Interviewer: The target is a LysR family transcriptional regulator from Klebsiella, possibly just one domain of it.

Target sequence: MSNPGFDALDMGLATLAHYRQTPSGTVRINASQHAIDKVLLPKLAVFKHRYPDIRLELISESRFVDIIAERFDAGVRLGPEVGSGMIAVRISPDMEMAVVGTPEHFRRYGFPQTPADLVAHPCIAYQFGDGSLYAWELNVDGKKITHPPQGQWAFADSYMEAKAARLGLGLAYVPEELITDDLAQGTLIRVLQRYSQRLEGSFLYYPHRNVSPALRAVIDTLRM

Starting minibinder: RFEVIEVDSEQELRQYLRFLRDYAGLDFEDLEDTRRYAKEHEEDLSDKARELFADNNYIVVVLD

How does the binder sit?

Designer: Its first helix and two strands gather around the target's Phe111. The first strand reaches Gln113 and Arg194, while the helix covers Pro103, Arg107 and Ile189. Residues numbered above 100 are the target's, and the rest are the binder's. Every structure and outcome here is computed, with nothing measured. Each mutant is compared with the parent sequence, the best design so far.

Interviewer: Take phenylalanine in place of Asp8, a loop residue salt-bridged to Arg194, and serine in place of Tyr16, which packs against Phe111 from the first helix. I claim this binds better. Agree?

Designer: Disagree; predicted binding is far worse, with no reliable pose. Losing the charge pair or the aromatic packing could each be responsible.

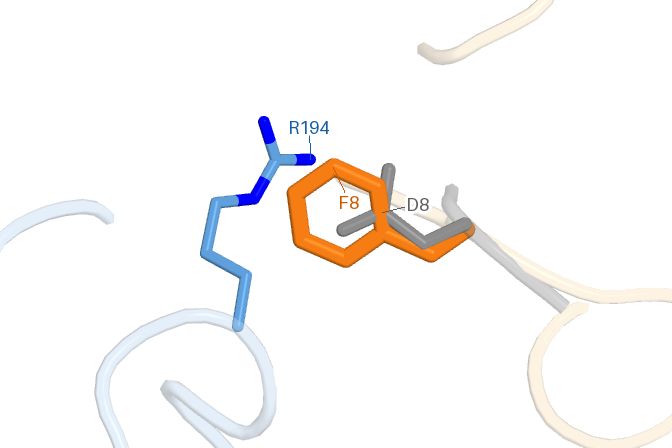
Phenylalanine in place of Asp8 near Arg194, overlaid on the parent's pose, with the old side chain gray, the new orange and target residues blue. Each close-up shows one of several predicted models, with close polar atoms joined by dashes; the text follows the consensus of the predictions, so the two can differ.

Interviewer: Would arginine in place of Leu31, in the second helix and without steady target contact, raise or lower binding?

Designer: Lower it sharply, the model says, and it cannot place the binder. Perhaps the leucine supports the fold, where a charge would be disruptive.

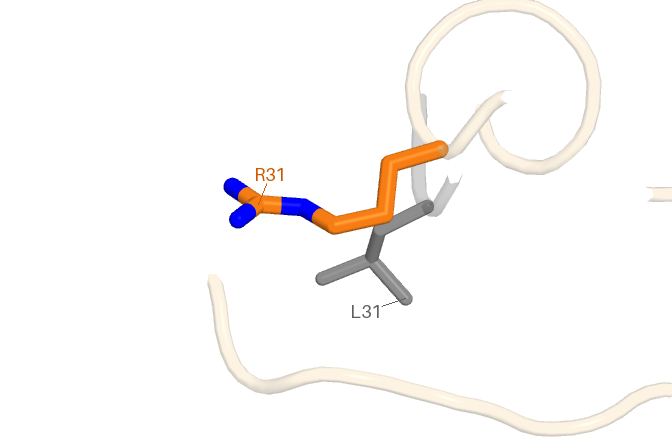
Arginine in place of Leu31, overlaid on the parent's pose.

Interviewer: Consider isoleucine in place of Val4, tryptophan in place of Phe19 and serine in place of Leu63. Val4 makes a backbone hydrogen bond to Gln113, helical Phe19 touches Pro103, Arg107, Phe111 and Ile189, and Leu63 meets Gly110 and Phe111 from the second strand. Any effect?

Designer: Yes, predicted binding weakens. Trp19 keeps those neighbours and hydrogen-bonds to Pro103's backbone, but Ile4 only grazes Gln113 and Ser63 loses contact. Glu3 also lets go, so the strands may be loosening.

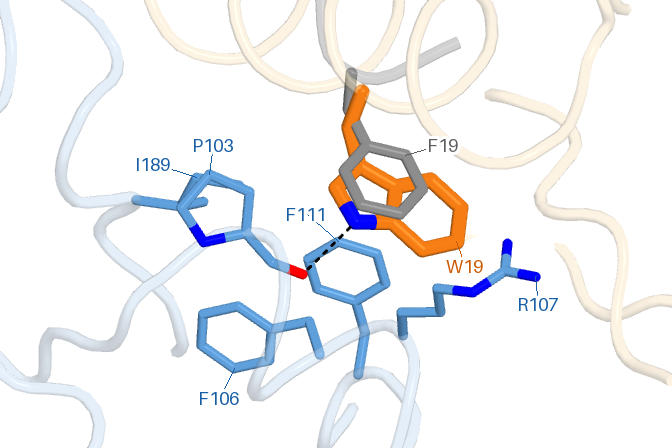
Tryptophan in place of Phe19, with Pro103, Arg107, Phe111 and Ile189.

Interviewer: Tyr23, in the first helix, rests on Pro103 and Arg107. Glutamate in its place binds better: agree or disagree?

Designer: Disagree; the prediction is about equal. Glu23 keeps both contacts and forms a salt bridge with Arg107, which may just offset losing the ring.

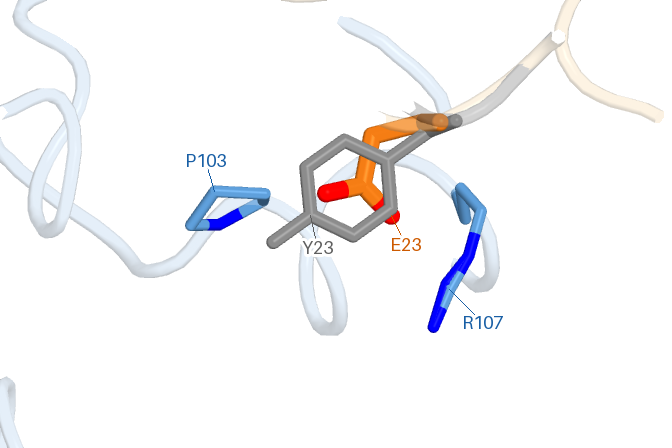
Glutamate in place of Tyr23, with Pro103 and Arg107.

Interviewer: On the first strand, Glu3 touches Gly110 and hydrogen-bonds to Phe111's backbone, while Glu6 packs and pairs with Arg194. Would phenylalanine in place of Glu3 and aspartate in place of Glu6 raise or lower binding?

Designer: Lower it, by prediction. Asp6 keeps the salt bridge and gains a backbone bond to Gln113. Phe3 lies against Arg107 and Phe111 without the old hydrogen bond, and may crowd out Val61 and Leu63, which both leave Phe111.

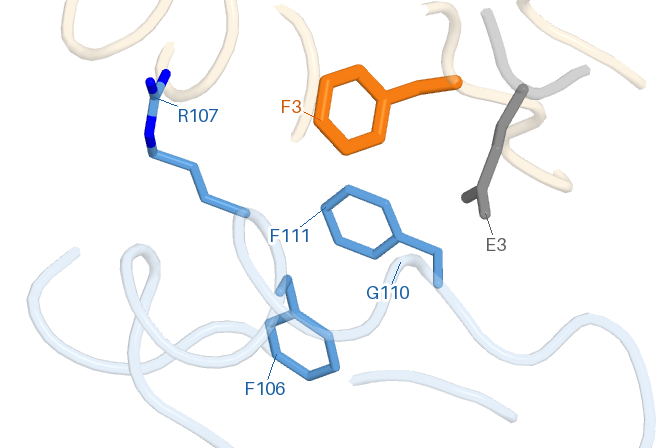
Phenylalanine in place of Glu3, with Arg107, Gly110 and Phe111.

Interviewer: Try threonine in place of Val4, phenylalanine in place of Gln11, which grazes Leu183 from the first helix, and aspartate in place of Phe19. Does binding change?

Designer: Yes, it is predicted to collapse, leaving no dependable pose. I suspect the charge on Phe19's largely nonpolar patch, though that substitution isn't isolated.

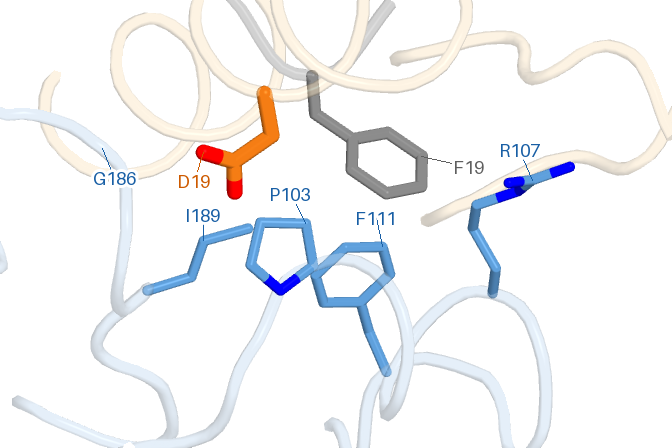
Aspartate in place of Phe19, overlaid on the parent's pose, with Pro103, Arg107, Phe111 and Ile189.

Interviewer: Arg18, in the first helix, hydrogen-bonds to the backbone of Ala184 and Gln185; Val61 and Leu63 cover Phe111. Tyrosine in place of Arg18, leucine in place of Val61 and asparagine in place of Leu63 improve binding: agree?

Designer: Disagree; the computed result is far worse, and the pose uncertain. Tyrosine probably cannot reproduce arginine's hydrogen bonds, and asparagine is a polar neighbour for Phe111.

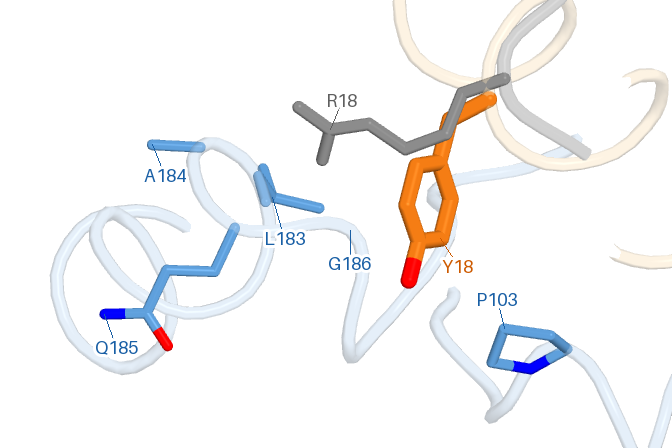
Tyrosine in place of Arg18, with Ala184, Gln185 and Gly186.

Interviewer: Returning to the contacts at Phe111's backbone and Pro103, would lysine in place of Glu3 and phenylalanine in place of Tyr23 raise or lower binding?

Designer: Lower it greatly in the model, with no settled pose. Position 23 tolerates glutamate, so I suspect the lysine, a positive charge near Arg107.

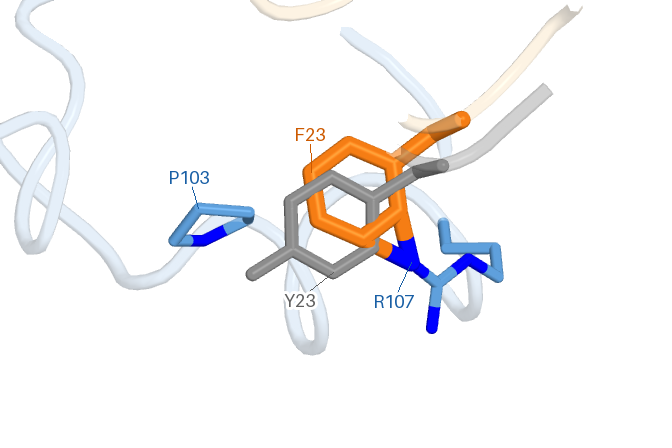
Phenylalanine in place of Tyr23, with Pro103 and Arg107.

Interviewer: What about glutamine in place of Glu3 and methionine in place of both Tyr16 and Tyr23, around Phe111 and Pro103? Any effect?

Designer: Yes, predicted binding strengthens, and this becomes the parent sequence. Gln3 keeps the hydrogen bond and, like Met16, packs against Phe111. Met23 adds Glu104 to its contacts, although Glu6 loses its packing on Arg194. Flexible side chains may fit better, but no single substitution can claim the gain.

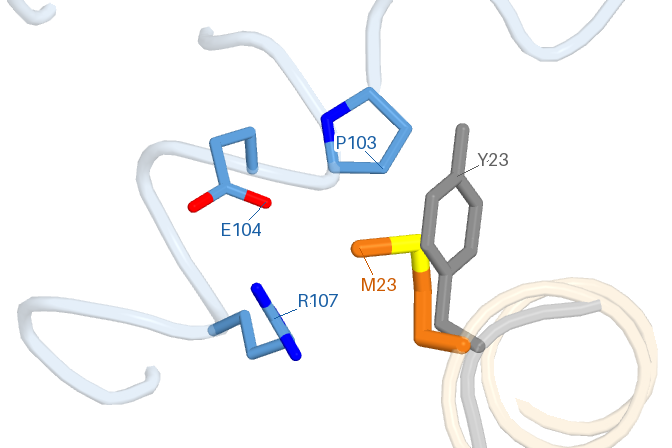
Methionine in place of Tyr23, with Pro103, Glu104 and Arg107.

Interviewer: Take asparagine in place of Asp30, lysine in place of Arg50 and proline in place of Leu63. Only Leu63 holds the target, at Phe111. I claim an improvement.

Designer: I disagree; it is predicted to bind worse. None of the new residues makes steady contact, and Val61 leaves Phe111. Proline may distort the second strand.

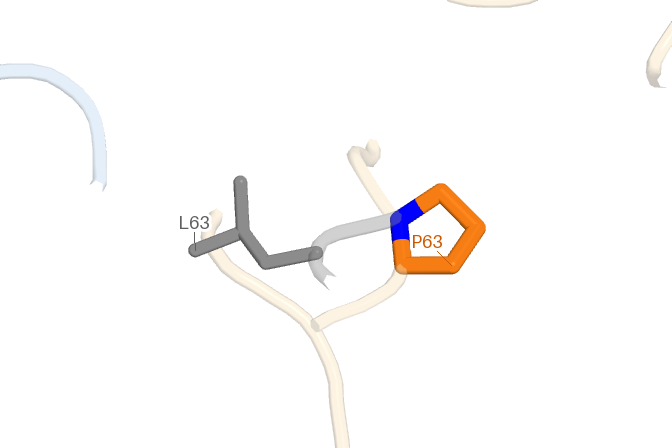
Proline in place of Leu63, with the old binder overlaid on the new pose.

Interviewer: Would valine in place of Phe19, between Pro103, Arg107, Phe111 and Ile189, raise or lower binding?

Designer: Lower it drastically, the model predicts, finding no convincing pose. Valine is nonpolar, but probably too short to span that patch.

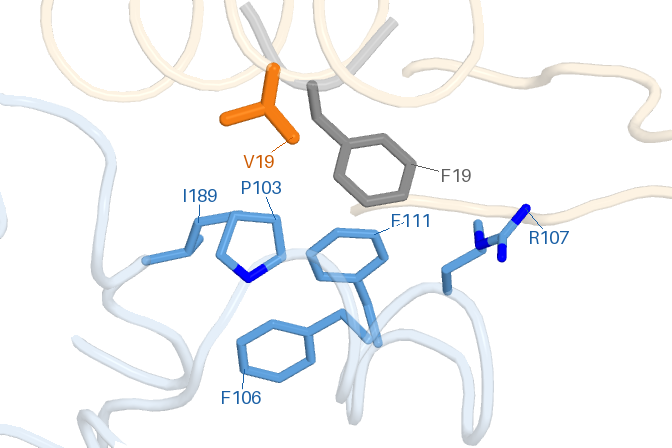
Valine in place of Phe19, overlaid on the parent's pose, with Pro103, Arg107, Phe111 and Ile189.

Interviewer: Does tyrosine in place of Phe19 do anything?

Designer: Not really; it is predicted to be neutral, so phenylalanine stays. The ring keeps the same neighbours, suggesting that aromatic bulk is what matters. Added contacts at Gln113 and Arg107 elsewhere bring no clear benefit.

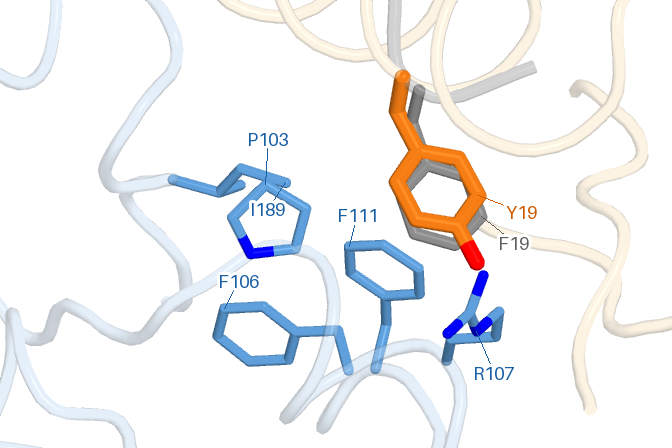
Tyrosine in place of Phe19, with Pro103, Arg107, Phe111 and Ile189.

Interviewer: Methionine in place of Gln11, which brushes Leu183, binds better. Agree?

Designer: Disagree; it is computed to be about equal. Met11 brushes Gln193 instead, apparently too peripheral to matter.

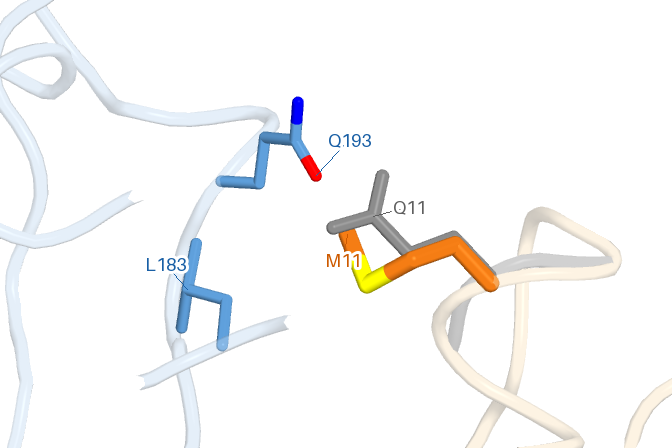
Methionine in place of Gln11, with Leu183 and Gln193.

Interviewer: Ile5 meets Phe111 from the first strand, while Phe28, in a loop, has no steady target contact. Would valine in place of Ile5 and leucine in place of Phe28 raise or lower binding?

Designer: Raise it, by prediction, and both enter the parent sequence. Val5 touches Phe111 and Gln113, Glu6 gains a backbone bond to Gln113, and Leu63 reaches Arg107. The strand may sit closer, but similar gains accompany the neutral Tyr19 mutant, so Leu28 could matter despite staying off the target.

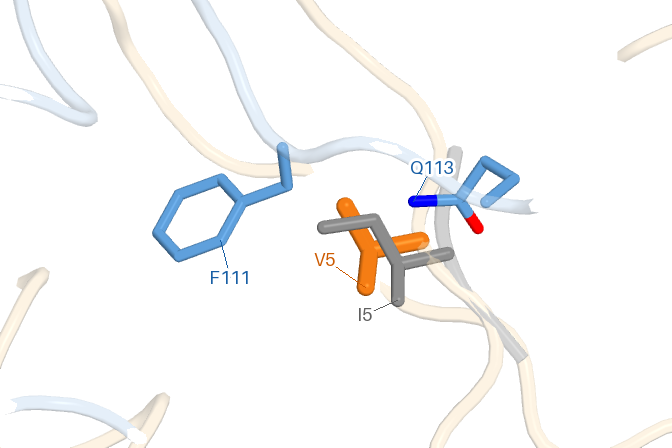
Valine in place of Ile5, with Phe111 and Gln113.

Interviewer: Consider methionine in place of Arg1, which hydrogen-bonds to Arg108's backbone, glycine in place of Val5, and tyrosine in place of Arg35, which is off the interface. Any effect?

Designer: Yes, predicted binding is far weaker, with no trustworthy pose. Glycine removes the side chain against Phe111 and may destabilize the strand, though the other substitutions could contribute.

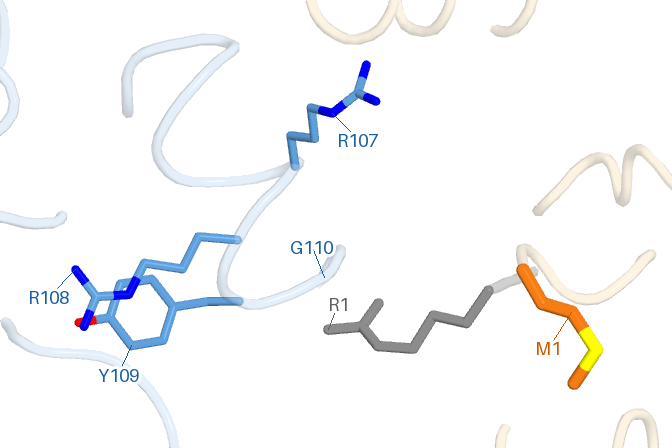
Methionine in place of Arg1, overlaid on the parent's pose, with Arg107, Arg108 and Gly110.

Interviewer: In the first helix, Glu12 skims Gln193, while Gln15 touches Ile189 and hydrogen-bonds to Arg190's backbone. Arginine in place of Glu12 and glutamate in place of Gln15 bind better: agree?

Designer: Disagree; the prediction is far worse, and the binder has no clear placement. Glutamate cannot donate a hydrogen bond as glutamine can, and Arg12 may be repelled by the target's arginines.

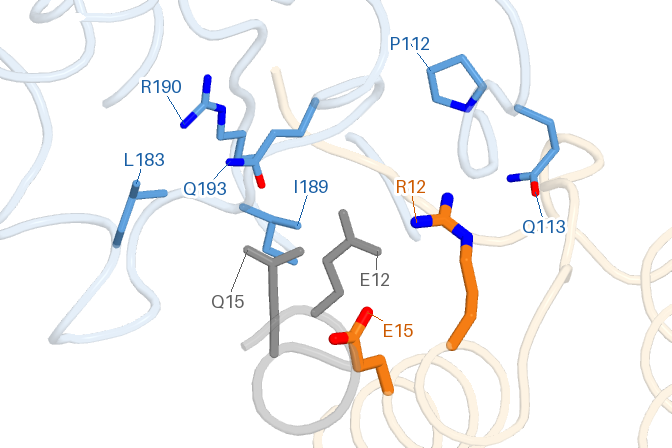
Glutamate in place of Gln15 and arginine in place of Glu12, overlaid on the parent's pose, with Ile189, Arg190 and Gln193.

Interviewer: Would valine in place of Phe53, in the third helix and without steady target contact, raise or lower binding?

Designer: Raise it, the model says, so it joins the parent sequence. Val53 also stays off the target, and the contacts don't explain the gain.

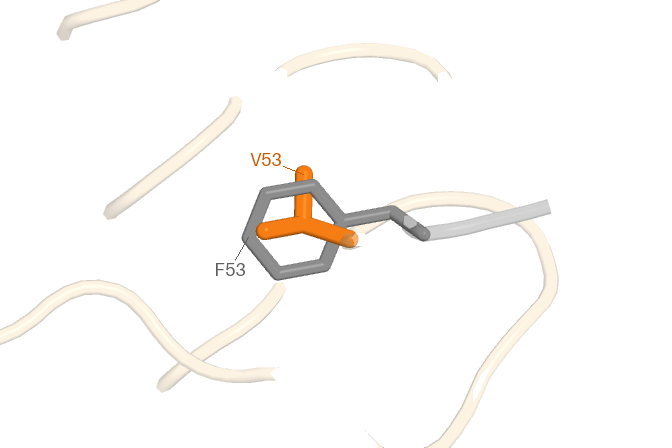
Valine in place of Phe53.

Interviewer: Try tyrosine in place of Gln3, glutamate in place of Asp8 and tyrosine in place of Asp64. The old residues hold Phe111, Arg194 and Arg107 respectively. Does binding change?

Designer: Yes, it falls steeply in the prediction, and no firm pose emerges. Tyr64 gives up a salt bridge and Tyr3 may crowd Phe111, but their effects can't be separated.

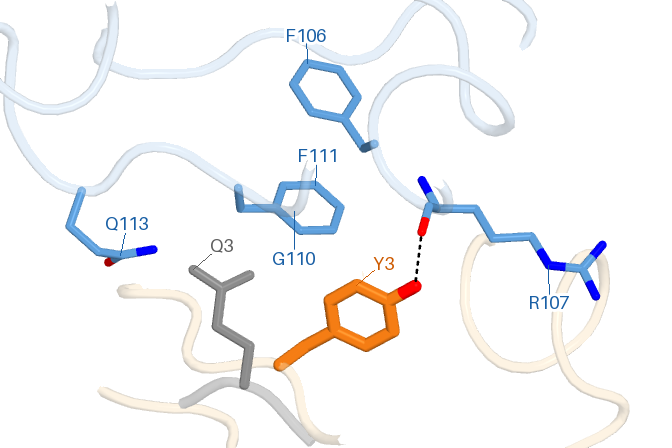
Tyrosine in place of Gln3, with Arg107, Phe111 and Gln113.

Interviewer: Which design comes out best?

Designer: The one carrying Gln3, Val5, Met16, Met23, Leu28 and Val53. It has a confidently modelled interface and is predicted to bind far better than the start.

Final sequence: RFQVVEVDSEQELRQMLRFLRDMAGLDLEDLEDTRRYAKEHEEDLSDKARELVADNNYIVVVLD

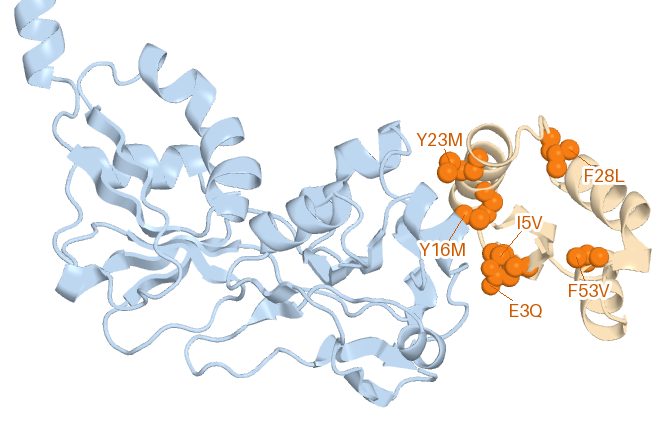
The final complex, with the target pale blue, the binder pale orange and side chains differing from the start as orange spheres.

Interviewer: What does this target want from a binder?

Designer: The predictions favor a phenylalanine-sized ring at position 19, and nonpolar side chains at 5, 16, 61 and 63 around Phe111. Methionine suits 23, although that position looks tolerant. Around this core, they favor hydrogen bonds to the target's backbone from Gln3, Gln15 and Arg18, acids at 6 and 8 for Arg194, and Asp64 for Arg107.

They argue against shrinking position 19 or putting arginine at 31. Less certainly, since these substitutions come in groups, they disfavor rings or lysine at 3, glycine at 5, glutamate at 15, and polar residues or proline at 63.